Antibody substitutions against LemA

The target was the LemA protein of Asanoa ferruginea.

Target sequence: MLALLGTVVGASVTLFADRVRARRDQNLRRHETLRNAYGTYLGALHTTSEELRAVSLGEHAADVSRQSAARTAFRSAKLNIHREQLVLLAPERAVLAGDEAFRTLRELRDVVAEGGDLQSVEYQQVLDRYQAALGTLRDVMRADLGSPALGHGVTF

Starting antibody Fv, with each chain numbered sequentially: VH: EVQLVESGGGLVQPGGSLRLSCATSGFALGYWAMSWVRQPPGKALEWLGFIRDKKKGGTTEYSASVKGRFSISRDNSQSILYLQMNTLRAEDSATYYCARSQPLFYNMKYWGQGTSVTVSS VL: DIVMTQSPSSLAVSAGEKVTMSCKSSQSLYNSKYELNYLAWYQQKPGQSPKLLIYWAFLRLSGVPDRFTGSGSGTDFTLTINGVQAEDLAVYYCKQDYSGITFGGGTKLELK

Backbone model:
Amino acid sequence: MLALLGTVVGASVTLFADRVRARRDQNLRRHETLRNAYGTYLGALHTTSEELRAVSLGEHAADVSRQSAARTAFRSAKLNIHREQLVLLAPERAVLAGDEAFRTLRELRDVVAEGGDLQSVEYQQVLDRYQAALGTLRDVMRADLGSPALGHGVTF
Amino acid sequence: EVQLVESGGGLVQPGGSLRLSCATSGFALGYWAMSWVRQPPGKALEWLGFIRDKKKGGTTEYSASVKGRFSISRDNSQSILYLQMNTLRAEDSATYYCARSQPLFYNMKYWGQGTSVTVSS
Amino acid sequence: DIVMTQSPSSLAVSAGEKVTMSCKSSQSLYNSKYELNYLAWYQQKPGQSPKLLIYWAFLRLSGVPDRFTGSGSGTDFTLTINGVQAEDLAVYYCKQDYSGITFGGGTKLELK
Repeated sequence: MLALLGTVVGASVTLFADRVRARRDQNLRRHETLRNAYGTYLGALHTTSEELRAVSLGEHAADVSRQSAARTAFRSAKLNIHREQLVLLAPERAVLAGDEAFRTLRELRDVVAEGGDLQSVEYQQVLDRYQAALGTLRDVMRADLGSPALGHGVTF
Repeated sequence: EVQLVESGGGLVQPGGSLRLSCATSGFALGYWAMSWVRQPPGKALEWLGFIRDKKKGGTTEYSASVKGRFSISRDNSQSILYLQMNTLRAEDSATYYCARSQPLFYNMKYWGQGTSVTVSS
Repeated sequence: DIVMTQSPSSLAVSAGEKVTMSCKSSQSLYNSKYELNYLAWYQQKPGQSPKLLIYWAFLRLSGVPDRFTGSGSGTDFTLTINGVQAEDLAVYYCKQDYSGITFGGGTKLELK
């Protein structure tokens, strides 16, 4: 009788402990997956921004038009692919903020393609809007990764 | 560095007019939504109106309390935002702020220091 | 027009205490497409211009201390300061930008 009851109680405690560990491990994997997607997207934005800056300074092959160089710079970090990963993994607020950063950077591509550089008003204002959009995106990403209270409040 | 500096406040009689200026620097004024907000002494903030960025047509909207009496304009080449105030009343006495909105929505991240307007006989 | 009602109008606390203040809107501020609320919190210290603290109900602007937490949805919103410091003495305003722009009446935070 006592040995049987001890076995049943012991098995129940073990099953509960296993479930707690499994849930913790799943939460850690989801957090890491989201962090990796966010880091990849931010990296792609940064690389694209730096490549467009380089084109604006004339840093491209002499036999490549500025228009073609700007389009190549925009595609080089596969920004669109990483944006699609964001759509799959992130809350809609992060997608909204990420799309704004994408659209302003695409505007910068077009300004650069038309001859814009650091001296032109059009380049400066698009860059400023991109940086503001990037700030909002970082705020969202930090909230999603760094605050369990916000994560619980927004898990819906 | 984004900076906003209001000026043009002062003492004015009821029924009078006053034009406030907001000198801006560190950004291209025409590409941002800009607001005017006032605060009577010891009272709450009151939004007055905004002017949209050029990509959204540069259109204006006003609160019901000032619509028809106040108008917002800007000179993008000189980086100055204006608030024209007509038919002033005692209840228009306040500190007046200009503010710049962030993208996507009208969250005002950057504010000027304010300029004081007193409407009194 | 959307009316924003803040409560209490003032409160006094000791340093290190947890403070909670309420903001209620006359209409829902929730956008179901983006799953966010058009509600922001501003801090105004004596003699200073307002400062944006929190937007979309819960997002802290970069540089805002972690002790500030925004929460709520729809018509009911809360600003919480977890461990009030002397530098937090201010009037706090909520603001909506769902339809037009409207500020609440403010909540004044004082140190005992």

All structures and binding changes described here are computational predictions, not experimental observations.

Mutant 1. Heavy A28G and K55R were combined with light Y34S. Ala28 had grazed target Val121 and Gln125, Lys55 had formed a salt bridge with Glu107, and Tyr34 had rested on Leu96. Predicted binding was reduced, so the starting design remained the running best. Gly28 made a backbone hydrogen bond to Gln125, and Arg55 added a salt bridge to Glu100 but approached the like-charged Arg129. Ser34 lost Leu96, as did light Trp56, while light Tyr55 lost its packing on Thr136. Repulsion and poorer nonpolar contact may both have contributed.

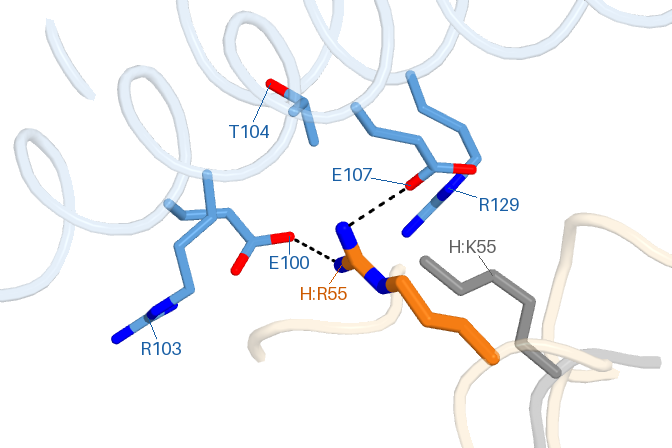
Heavy K55R near target Glu100, Glu107 and Arg129, with the old side chain gray, the new one orange and target residues blue. Each close-up shows one of several predicted models, with close polar atoms joined by dashes; the text goes by what most predictions agree on, which may be fewer bonds.

Mutant 2. Heavy Q102D and F105T altered CDR-H3, where Gln102 had brushed target Ala132 and Phe105 had packed against Leu96. The pair was computed to be favorable and was carried forward. Both new residues lay lightly against Thr136, while the Leu96 contact of position 105 and the packing of heavy Pro103 on Ala132 disappeared. These contacts do not explain the gain.

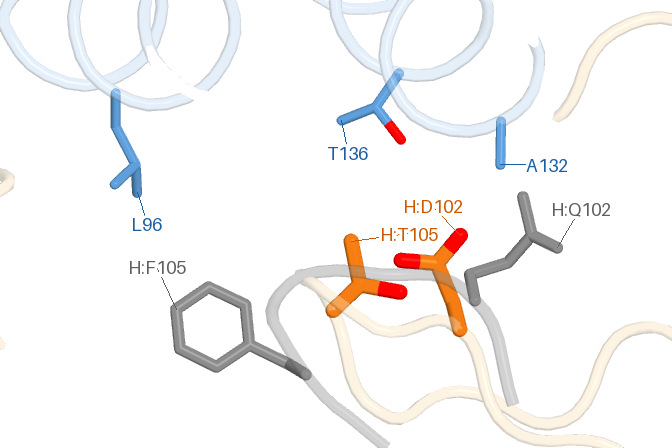
Heavy F105T and Q102D with target Leu96, Ala132 and Thr136.

Mutant 3. Heavy A28G was paired with light L59I. In the running best, Ala28 had packed against target Gln125 and bonded to it through the backbone, and Leu59 had covered Val140. Predicted binding improved, and both substitutions were kept. Gly28 retained the backbone bond, although heavy Trp32 lost a hydrogen bond to Gln125. Ile59 reached Asp139 as well as Val140, suggesting a better fit for its branched shape, but neither substitution was tested alone.

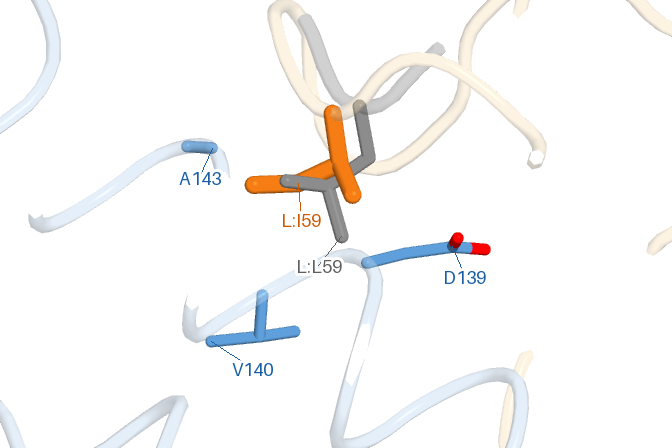
Light L59I with target Asp139, Val140 and Ala143.

Mutant 4. Heavy L104N replaced a CDR-H3 leucine lying across target Leu96 and Glu100, and light L61I changed one at the fringe of Asp139. The combination was computed to be unfavorable and was dropped. Ile61 remained peripheral, and Asn104 held only Glu100. A polar amide was probably a poor replacement for leucine beside the hydrophobic Leu96.

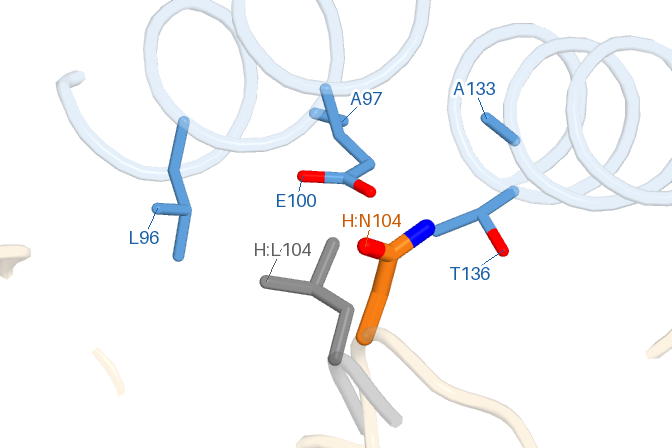
Heavy L104N with target Leu96, Ala97 and Glu100.

Mutant 5. The substitutions were light Y55F and R60K. Tyr55, a framework residue, had packed on target Thr136 and Asp139 and hydrogen-bonded to the latter, which Arg60 had only skimmed. Predicted binding was greatly reduced, and the running best stood. The antibody shifted, placing Phe55 against Gly43 and His46 and leaving Lys60 without a steady partner. Phenylalanine lacks the tyrosine hydroxyl, whose bond may have helped fix the original orientation.

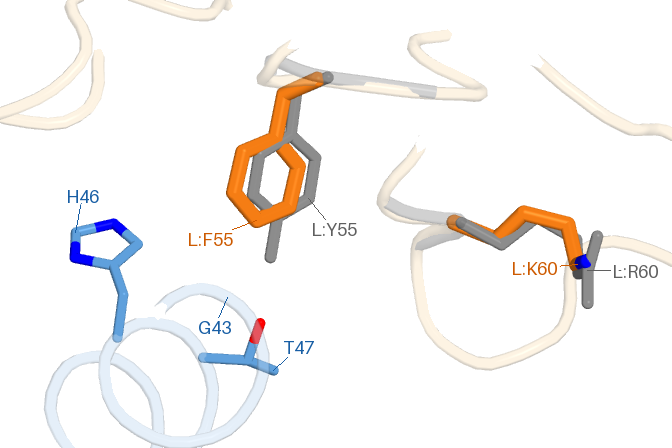
Light Y55F and R60K with target Gly43, His46 and Thr47, the old binder superimposed on the new pose.

Mutant 6. Heavy G28L and Y31T accompanied light Y34G. Gly28 had made a backbone bond to target Gln125, and Tyr31 had packed on Gln125 with its backbone bonded to Arg129. Tyr34 had covered Leu96 and shared a main-chain bond with Arg93. The set was computed to be unfavorable and was discarded. Leu28 traded its bond for packing on Val121 and Gln125, Thr31 lost the Arg129 bond, and Gly34 kept only the Arg93 bond. Removing two aromatic rings plausibly cost more than the leucine supplied.

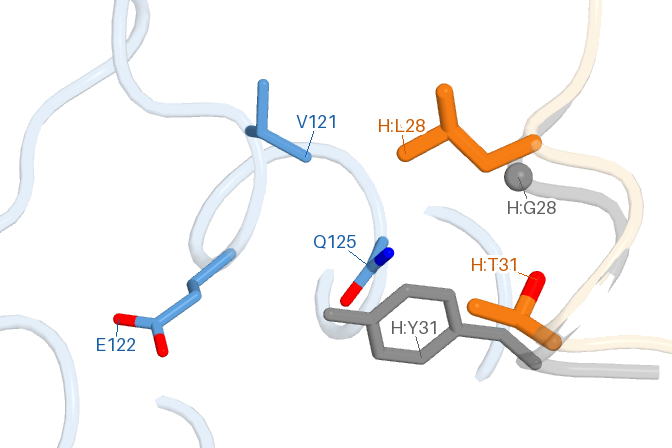
Heavy Y31T and G28L with target Val121, Glu122 and Gln125.

Mutant 7. Light I59D and S62Y lay in CDR-L2, where Ile59 had packed on target Asp139 and Val140, and the Ser62 backbone had bonded to Asp139. Predicted binding was reduced, leaving the running best in place. Asp59 gained a salt bridge to Arg93 and Tyr62 added packing on Arg142, but heavy Tyr31 lost its Arg129 bond. The new ion pair may not have repaid the cost of placing a charge against Val140.

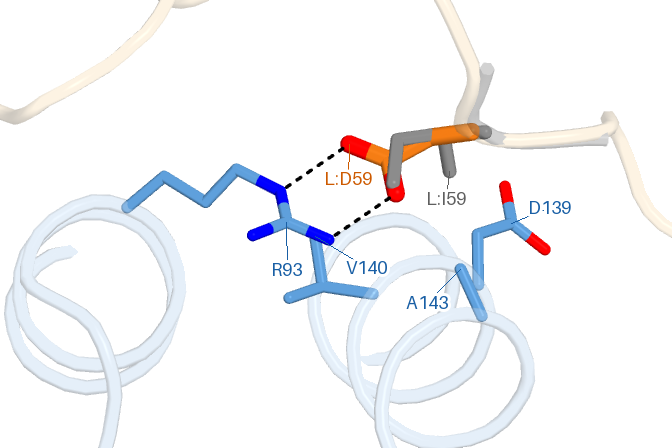
Light I59D with target Arg93, Asp139 and Val140.

Mutant 8. Heavy L104Y enlarged the residue on target Leu96 and Glu100, while light S62N changed the one whose backbone bonded to Asp139. This pair was computed to be unfavorable and was not retained. Tyr104 kept both partners, and Asn62 preserved its bond while adding packing and a hydrogen bond to Arg142. The contacts leave the decline unexplained.

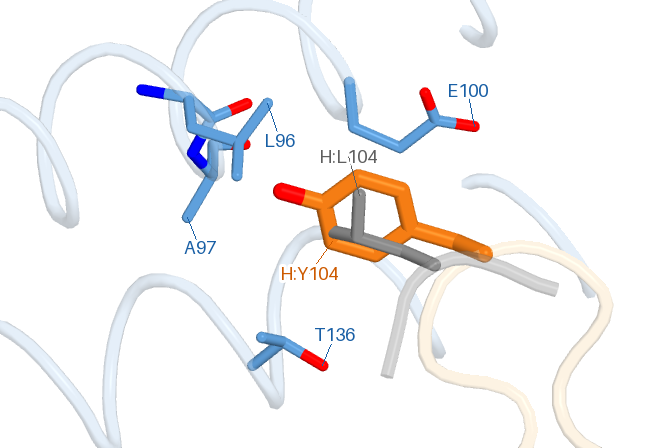
Heavy L104Y with target Leu96, Glu100 and Thr136.

Mutant 9. Light E35R, I59P and L61N were introduced together. Glu35 had packed on target Glu92 with a backbone bond to Arg93, Ile59 had spanned Asp139 and Val140, and Leu61 had grazed Asp139. Predicted binding fell, and the mutant was set aside. Arg35 formed no salt bridge with Glu92, and both it and light Tyr34 lost their bonds to Arg93. Pro59 gave up Val140, while Asn61 stayed marginal. Either loop's losses could account for the result.

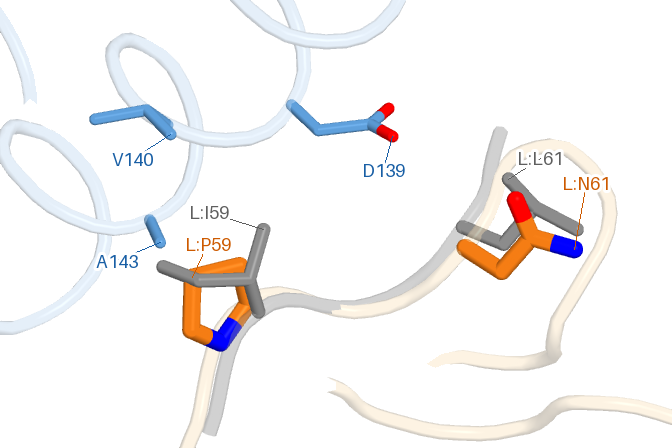
Light I59P and L61N with target Asp139, Val140 and Ala143.

Mutant 10. Heavy L104V shortened the side chain on target Leu96 and Glu100, and light L61W enlarged the one at the edge of Asp139. The combination was computed to be strongly unfavorable and was dropped. Trp61 gained nothing, while Val104 left Leu96 and lay among Ala97, Glu100, Ala133 and Thr136. Heavy Asp102 and Lys109 gained hydrogen bonds to Thr136, and Pro103 regained Ala132, but Tyr31 lost its Arg129 bond. Reaching Leu96 may have mattered more than the added contacts.

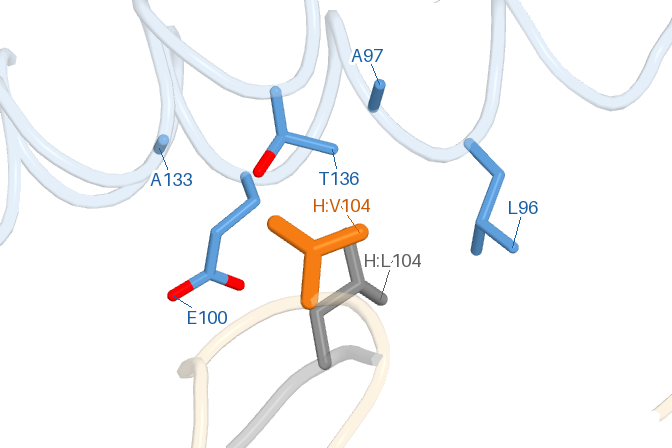
Heavy L104V with target Leu96, Ala97, Glu100, Ala133 and Thr136.

Mutant 11. Heavy G28S and Y31Q were joined by light Y34I. The two heavy residues had met target Gln125, with Tyr31 also bonding to Arg129, and Tyr34 had engaged Arg93 and Leu96. Predicted binding was sharply reduced, so the running best was unchanged. Ser28 and Gln31 both hydrogen-bonded to Gln125, but the Arg129 bond vanished, and Ile34 merely brushed Glu92 and Arg93. As in mutant 6, the aromatic rings seemed hard to replace.

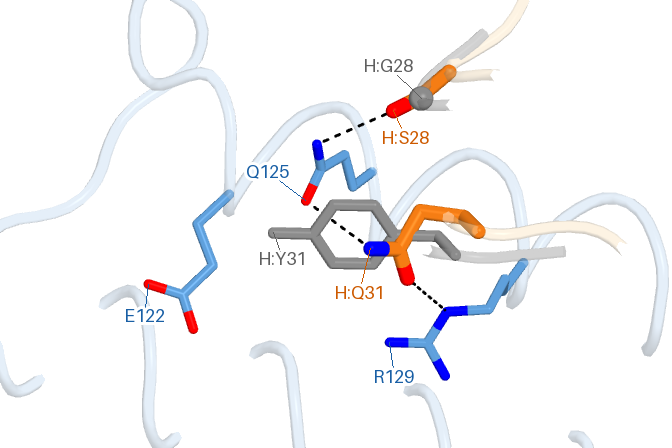
Heavy Y31Q and G28S with target Glu122, Gln125 and Arg129.

Mutant 12. Light F58Q and I59M altered neighbors that had covered target Arg93 and Ala143, and Asp139 and Val140, respectively. They were computed to be unfavorable and were not kept. Gln58 made only slight contact with Ala143, Met59 exchanged Asp139 for Ala143, and light Glu35 lost its packing on Glu92. The flexible glutamine probably could not reproduce the ring's broad contact with the arginine.

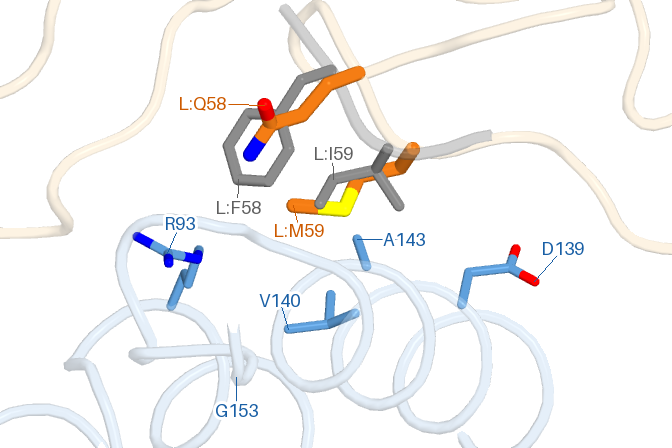
Light I59M and F58Q with target Arg93, Asp139, Val140 and Ala143.

Mutant 13. Light E35Y changed the residue contacting target Glu92 and Arg93, and light Y55L changed the one on Thr136 and Asp139. Predicted binding was greatly reduced, and the mutant was discarded. The antibody could not be placed reliably, so no new contacts could be assigned. Loss of the Tyr55 hydrogen bond was again a possible cause.

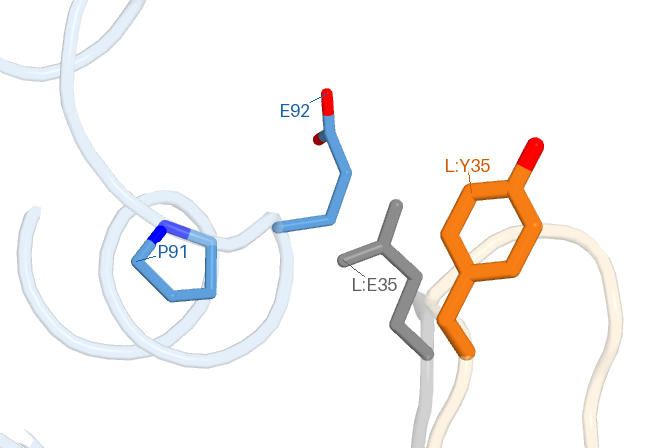
Light E35Y with target Pro91 and Glu92, the mutant superimposed on the earlier design's pose.

Mutant 14. Heavy Y31F was combined with light L36I and D97S. Tyr31 had engaged target Gln125 and Arg129, Leu36 had packed on Arg93, and Asp97 in CDR-L3 had made no steady contact. Predicted binding improved, and this became the running best. Phe31 kept the earlier interactions and added packing on Arg129, Ile36 stayed on Arg93, and Ser97 remained without a partner. The ring at heavy 31 apparently needed no hydroxyl, although the gain cannot be assigned to one substitution.

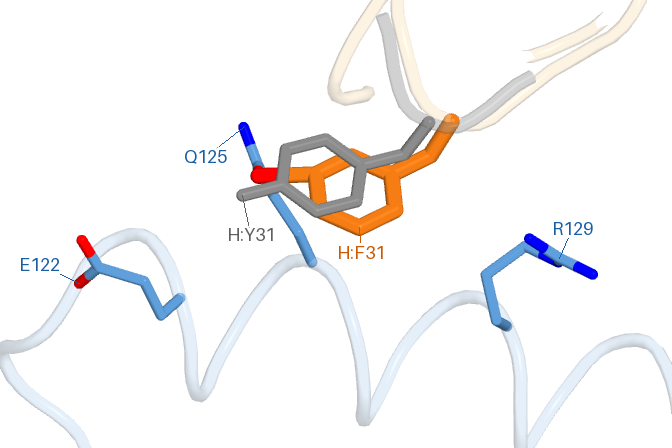
Heavy Y31F with target Glu122, Gln125 and Arg129.

Mutant 15. Heavy D102N was paired with light Y55L. Asp102 had lightly touched target Ala132 and Thr136, and Tyr55 had held Thr136 and Asp139. The pair was computed to be unfavorable and was dropped. Asn102 gained a hydrogen bond to Thr136 and light Ile59 reached Ala143, but Leu55 had no steady contact. Leucine probably lacked both the reach and the hydroxyl needed here.

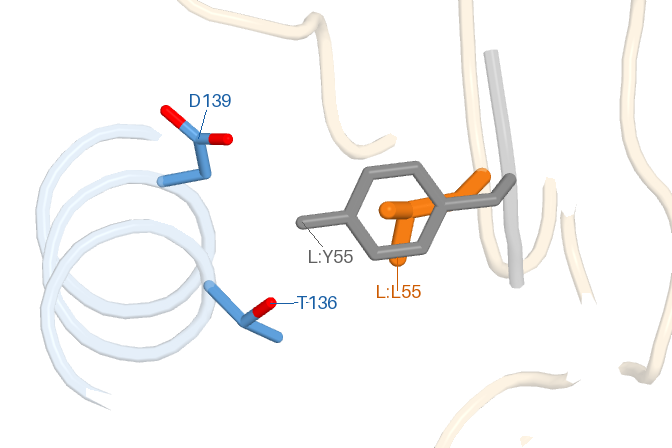
Light Y55L with target Thr136 and Asp139.

The best design overall was mutant 14, with a confidently modelled interface and predicted binding much improved over the start. It carried heavy A28G, Y31F, Q102D and F105T, and light L36I, L59I and D97S.

Final sequence: VH: EVQLVESGGGLVQPGGSLRLSCATSGFGLGFWAMSWVRQPPGKALEWLGFIRDKKKGGTTEYSASVKGRFSISRDNSQSILYLQMNTLRAEDSATYYCARSDPLTYNMKYWGQGTSVTVSS VL: DIVMTQSPSSLAVSAGEKVTMSCKSSQSLYNSKYEINYLAWYQQKPGQSPKLLIYWAFIRLSGVPDRFTGSGSGTDFTLTINGVQAEDLAVYYCKQSYSGITFGGGTKLELK

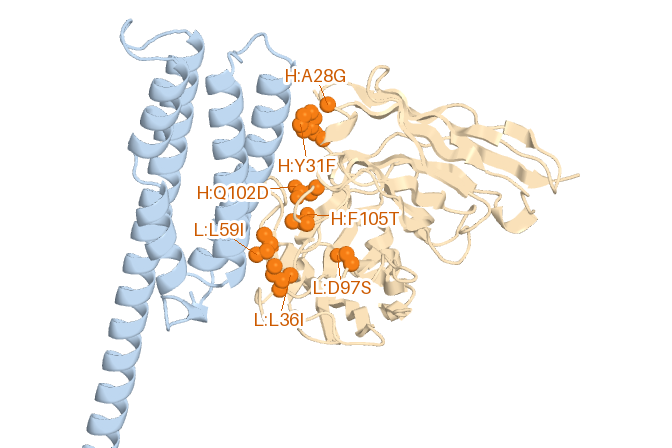
The final complex, with the target pale blue, the binder pale orange and side chains differing from the start as orange spheres.

Against this largely helical site, the predictions favored aromatic and aliphatic packing supported by a few polar bonds. In the heavy chain, that meant Phe31 and Trp32 on the target surface from Gln125 to Ala132, Leu104 reaching Leu96, and Lys55 paired with Glu107. In the light chain, it meant Tyr34 and Trp56 on Leu96, Ile36 and Phe58 on Arg93, Ile59 on Val140, and Tyr55 bonded to Asp139.

Because substitutions always came in groups, the rules for single positions remain inferences. The predictions argued against replacing light Tyr55 or heavy Leu104, removing the rings at heavy 31 or light 34 and 58, and putting aspartate, proline or methionine at light 59. Extra salt bridges and hydrogen bonds did not rescue mutants that gave up established packing.